# Substitutions in an antibody Fv against a YopX domain protein

The target is the YopX protein domain-containing protein: MYDLKAYTPTQGVKSVTRYNFRTQEVELEVAPYMPVKTKNFKLLRCSELKDIWGNLIYEDYIVKYKDDLIGVVKFIKGKFVVEFKQITVDLCNIYDRLLIIGDVYAGNEQ

The starting Fv, with its heavy and light chains each numbered sequentially, is: VH: QVQLQESGPGLVKPSQTLSLTCSFSGFSLSLSDEVIGWIRQPSGKGLEWLAHIQNVDDTSYNPSLKSRLTISKDTSKNQVSLKITSVTAADTAVYFCAHRRHINYFYRYWGQGTLVTVSS VL: DIQMTQSTSSLSASVGDRVTITCRASQSIFGLINWYQQKPGKAVKLLIYYTSSLAHGVPSRFSGSGSGTDYTLTISSLQQEDFATYFCQQFSKNPYTFGQGTKLEIK

All structures and effects on binding described here are computed predictions, not laboratory measurements.

## Light Y50G

What happens when light Tyr50, in CDR-L2, becomes glycine?

Predicted binding is reduced, and the starting Fv remains the working design. Neither version can be placed reliably on the target, so there are no contacts to compare. Glycine removes an aromatic ring and its hydroxyl while loosening the backbone, and either change could be costly.

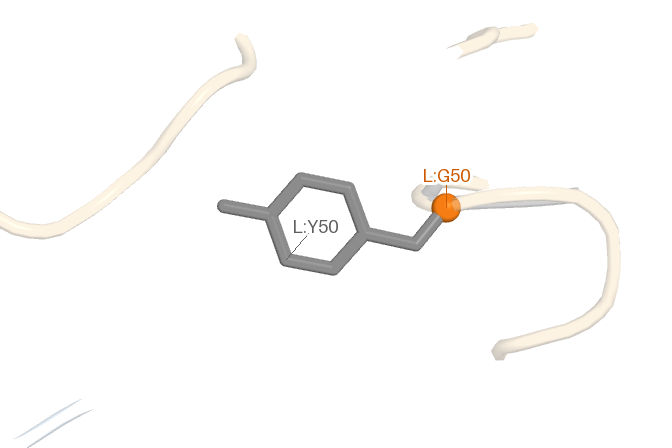
Light Y50G, with the earlier binder overlaid on the new pose, shows the old side chain in gray and the new residue in orange, while target residues, blue in close-ups, are too distant to appear. Each close-up shows one of several predicted models, with close polar atoms joined by dashes; only those that persist from model to model count as bonds in the text.

## Light G31E + L32I

How does the design fare with glutamate at light 31 and isoleucine at light 32?

This CDR-L1 pair reduces predicted binding and is dropped. Glutamate puts a negative charge where a flexible glycine was, and isoleucine moves the side chain's branch closer to the backbone. The binding mode is uncertain before and after, and the two effects cannot be separated.

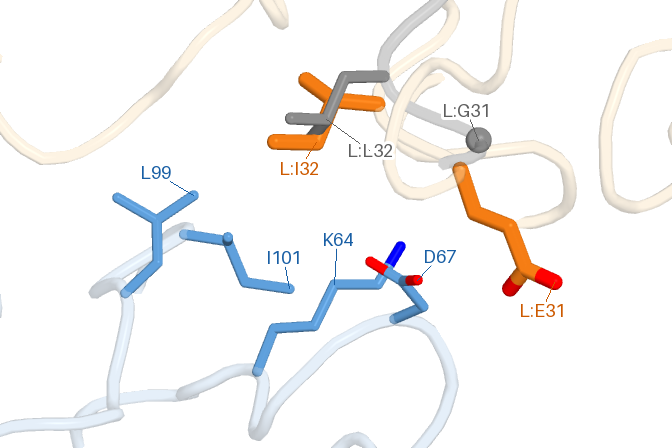
Light G31E + L32I is shown with target Lys64, Asp67, Leu99 and Ile101.

## Heavy I103S + light Y50L

What if serine replaces heavy Ile103 in CDR-H3 while leucine replaces light Tyr50?

Predicted binding is reduced, so both original residues stay. Serine gives up most of isoleucine's hydrophobic surface, and leucine lacks tyrosine's ring and hydroxyl. Together with light Y50G, this is consistent with a preference for tyrosine, but no dependable complex emerges and the heavy chain substitution could equally be responsible.

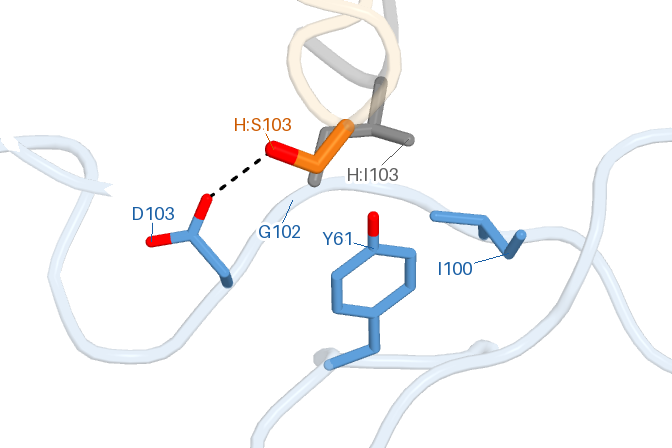
Heavy I103S appears beside target Tyr61, Ile100, Gly102 and Asp103.

## Heavy Y105P

What does proline do in place of heavy Tyr105, in CDR-H3?

It reduces predicted binding and is set aside. Proline removes the aromatic side chain, restricts the backbone and cannot donate a backbone hydrogen bond. Any of these might matter, but the Fv's placement is too uncertain to tell which.

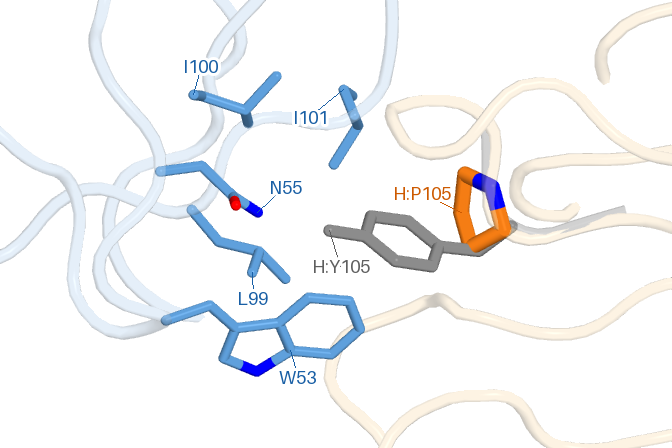
Heavy Y105P is drawn with target Trp53, Asn55, Leu99, Ile100 and Ile101.

## Heavy R101L

How does leucine compare with arginine at heavy 101, in the same loop?

With leucine, predicted binding is reduced, and the working design keeps arginine. A long, positive side chain can pair with an acidic target residue, which leucine cannot do. This is a chemical inference, since neither design settles into a clear position on the target.

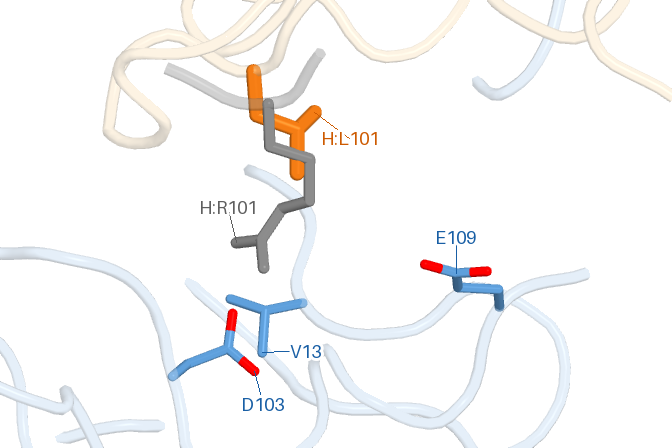
Target Val13, Asp103 and Glu109 are shown around heavy R101L.

## Heavy E34T

What follows from changing heavy Glu34, in CDR-H1, to threonine?

Predicted binding is reduced, so glutamate stays. Threonine is still polar, but it is shorter and uncharged. The position may need reach or negative charge, although there are no trustworthy contacts in either model to confirm this.

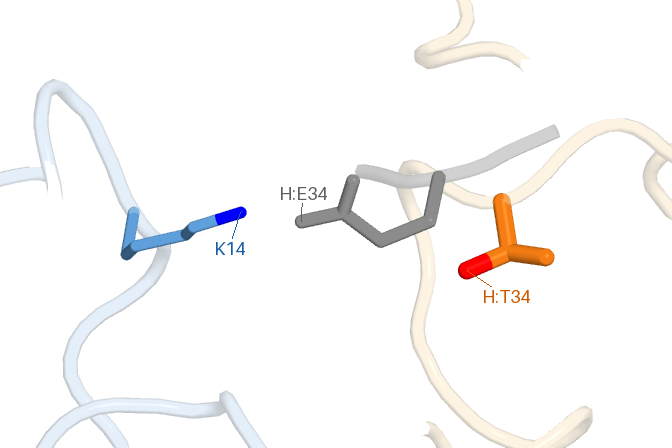
Heavy E34T is shown with target Lys14.

## Heavy H102R

What is the effect of arginine in place of heavy His102, in CDR-H3?

The substitution reduces predicted binding and is not kept. It exchanges a compact, mostly neutral ring for a long, charged side chain that the loop may accommodate less easily. With both complexes poorly defined, the cause remains open.

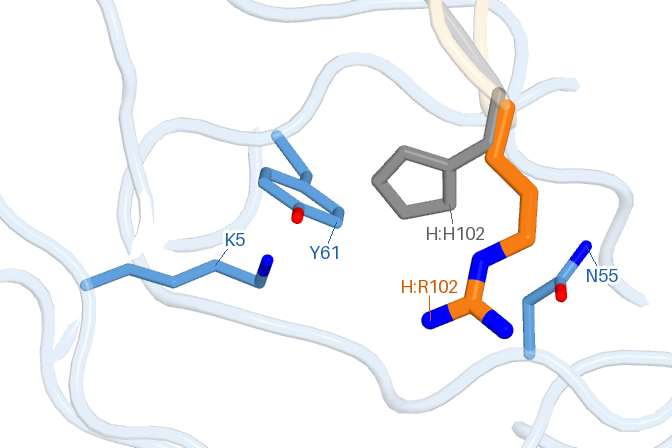
Heavy H102R appears with target Lys5, Asn55 and Tyr61.

## Heavy G26S

Does it matter if heavy Gly26, at the start of CDR-H1, becomes serine?

It does: predicted binding is reduced, and the starting Fv is still the working design. Glycine allows backbone angles that other residues find difficult, so even serine could alter the loop. Neither model is certain enough to show whether a contact changes.

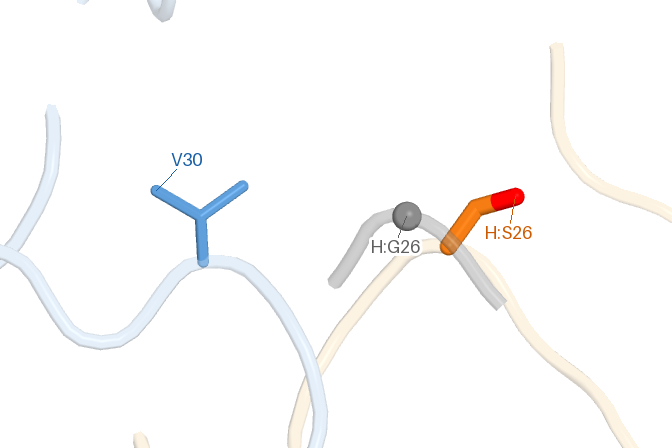
Heavy G26S is drawn next to target Val30.

## Heavy F106Y + light A55Y

What comes of placing tyrosine at both heavy 106, in CDR-H3, and light 55, in CDR-L2?

Predicted binding is improved, and this becomes the working design. The Fv, previously hard to place, now takes a defined position in which light Tyr55 hydrogen bonds to target Glu109. Heavy Tyr106 makes no consistent contact with the target.

Tyrosine can extend a hydroxyl to a carboxylate, which alanine cannot, so the new bond is a plausible contributor. Heavy Tyr106 could also help by shaping its loop, however, and neither substitution can take the credit alone.

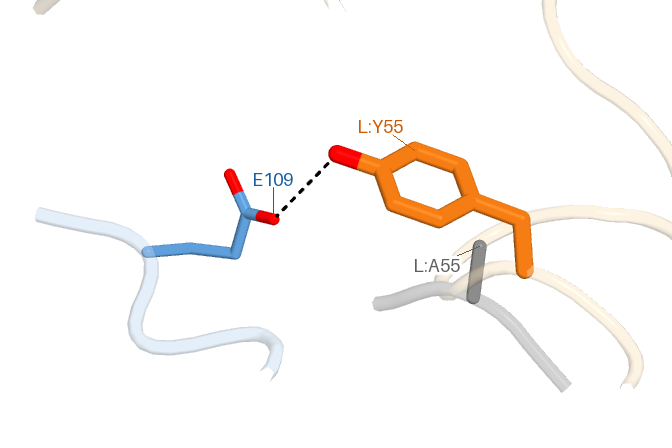
Light A55Y is shown with target Glu109.

## Heavy N104G

How does the working design respond when heavy Asn104, in CDR-H3, becomes glycine?

Its predicted binding is reduced, so asparagine is retained. Heavy Asn104 hydrogen bonds to the backbone of target Ile101, in a strand, whereas the glycine design has no reliable placement. An amide side chain suits exposed backbone groups, and removing it probably costs that bond while making the loop more mobile.

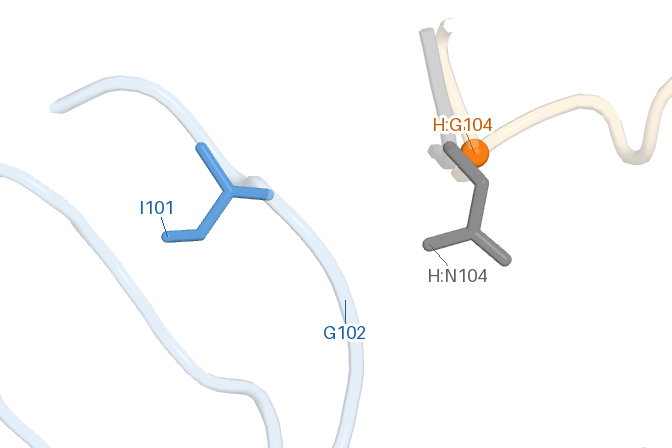
Heavy N104G appears beside target Ile101 and Gly102.

## Heavy F27Y

What happens when heavy Phe27, in CDR-H1, is changed to tyrosine?

Predicted binding is greatly reduced, and phenylalanine stays. Heavy Phe27 has no persistent target contact in the working design, yet with tyrosine the whole binding mode becomes uncertain. Direct contacts do not explain this. One possibility is that the ring supports the loop from within the antibody, where an added hydroxyl fits poorly.

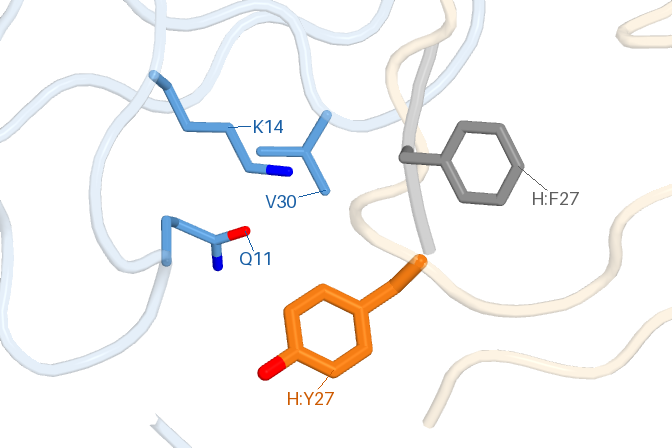
Heavy F27Y, overlaid on the earlier design's pose, is shown with target Gln11, Lys14 and Val30.

## Light P95Q

What does glutamine do in place of light Pro95, in CDR-L3?

It greatly improves predicted binding and joins the two tyrosines in the working design. Neither proline nor glutamine holds a steady contact with the target, but nearby light Lys93 now rests against target Trp53. Replacing proline may let the loop adopt a shape that brings the lysine to the indole ring. The benefit thus appears indirect, though this contact may not account for all of it.

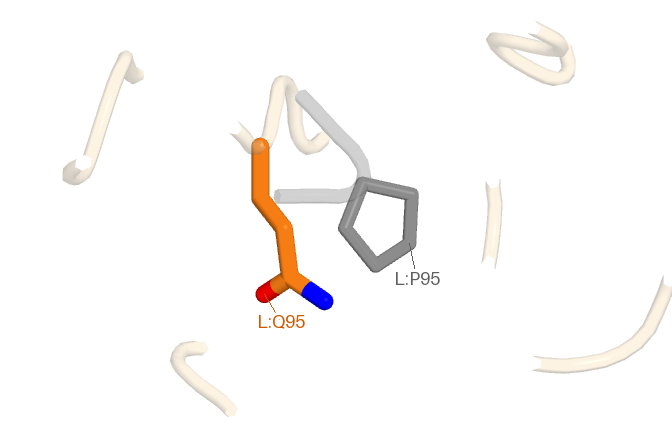
Light P95Q is shown with no target residue near enough to draw.

## Heavy Y105F

How does phenylalanine compare with tyrosine at heavy 105?

Predicted binding is reduced, and the working design keeps tyrosine. Heavy Tyr105 lies against target Trp53 and Leu99 and hydrogen bonds to target Asn55. Phenylalanine preserves only the Leu99 contact, and new packing between light Phe30 and target Asp67 does not make up the difference.

The hydroxyl probably both supplies the bond and holds the ring near target Trp53. A need for ring and hydroxyl together would also fit heavy Y105P, which removes both.

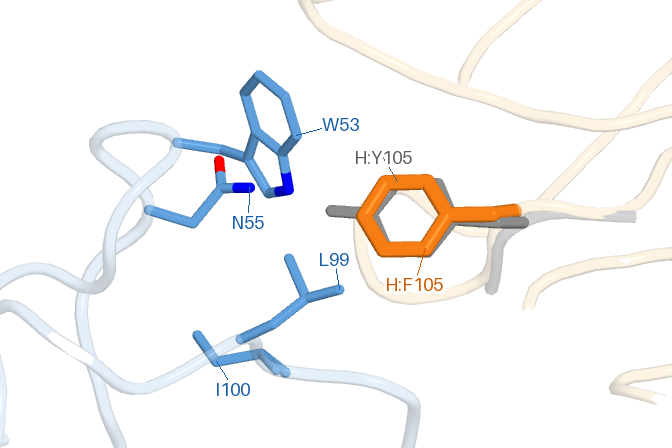
Heavy Y105F is drawn with target Trp53, Asn55, Leu99 and Ile100.

## Light K93W

What if light Lys93, in CDR-L3, becomes tryptophan?

Predicted binding is sharply reduced, so lysine remains. Lysine packs against target Trp53, while tryptophan only grazes it. CDR-H3 contacts change too: heavy Asn104 loses its hydrogen bond to the backbone of target Ile101, and heavy Tyr105 gains one to the backbone of target Ile100.

Lysine's flexible chain can lie along an aromatic face. A bulky, rigid indole seems unable to do the same here and may shift the neighboring interface.

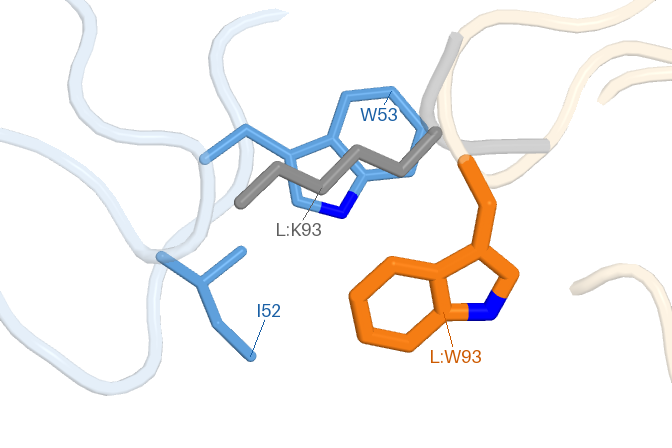
Light K93W appears with target Ile52 and Trp53.

## Heavy L31K

What results from replacing heavy Leu31, in CDR-H1, with lysine?

Predicted binding is improved, and the substitution is carried forward. Leucine makes only glancing contact with target Glu29. Lysine forms a salt bridge with target Asp3 and lies against target Ser15 and Thr17. This polar patch seems better served by a long side chain with a positive tip than by a purely hydrophobic one.

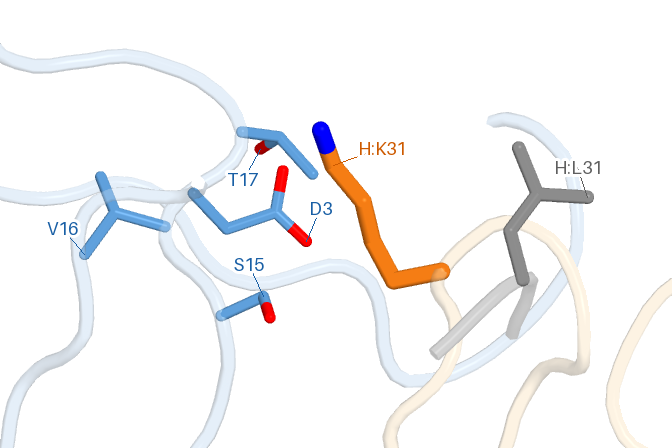
Heavy L31K is shown with target Asp3, Ser15, Val16 and Thr17.

## Heavy L31K + F106Y with light A55Y + P95Q

Which design ranks highest overall?

The one carrying these four substitutions does, with greatly improved predicted binding over the starting Fv and a confidently modelled interface.

Its sequence is: VH: QVQLQESGPGLVKPSQTLSLTCSFSGFSLSKSDEVIGWIRQPSGKGLEWLAHIQNVDDTSYNPSLKSRLTISKDTSKNQVSLKITSVTAADTAVYFCAHRRHINYYYRYWGQGTLVTVSS VL: DIQMTQSTSSLSASVGDRVTITCRASQSIFGLINWYQQKPGKAVKLLIYYTSSLYHGVPSRFSGSGSGTDYTLTISSLQQEDFATYFCQQFSKNQYTFGQGTKLEIK

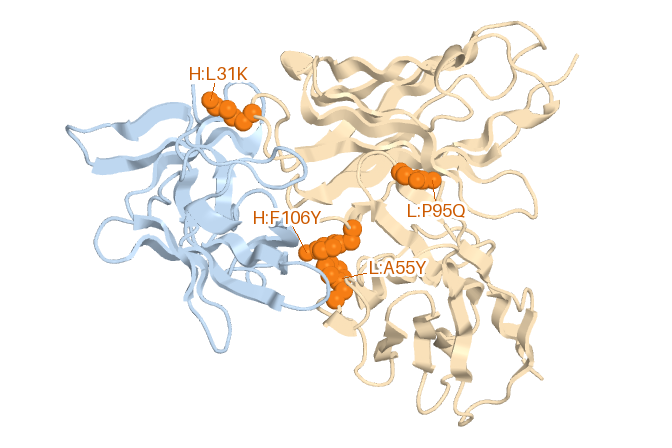
The whole final complex shows the target in pale blue, the binder in pale orange and the side chains that differ from the start as orange spheres.

## What does this target want from a binder?

The predictions favor a CDR-H3 that combines packing with hydrogen bonds along the target strand from Leu99 to Asp103. Hydrophobic heavy Ile103 sits against target Tyr61, Ile100 and Gly102, and bonds backbone to backbone with Gly102. The amide of heavy Asn104 and the hydroxyl of light Tyr50 both engage the backbone of target Ile101, while light Leu32 covers target Leu99.

Around target Trp53, they favor aromatic heavy Tyr105 and light Phe91 alongside flexible light Lys93, with the tyrosine also bonding to target Asn55.

Elsewhere, they favor complementary charges. In CDR-H1, heavy Lys31, Asp33 and Glu34 pair with target Asp3, Lys5 and Lys14, respectively. In CDR-H3, heavy Arg101 and Arg108 pair with target Asp103 and Glu109. The final contacts offer plausible reasons for the losses with heavy E34T, heavy R101L and light Y50G. CDR-H1 also hydrogen bonds to target Glu29 through heavy Ser30, and to the backbone of target Val30 through the backbone of heavy Phe27.

In supporting positions, the predictions prefer glycine at heavy 26, phenylalanine at heavy 27, histidine at heavy 102 and glutamine at light 95. Tyrosines at heavy 106 and light 55 are favored as a pair, although the light Tyr55 bond to target Glu109 is not among the final design's contacts.

They argue against removing the paired charges, stripping the hydrogen-bonding groups from heavy 104, heavy 105 or light 50, and placing a bulky ring at light 93. They also caution against treating residues without target contacts as free to change, since heavy F27Y and light P95Q both have large predicted effects, in opposite directions.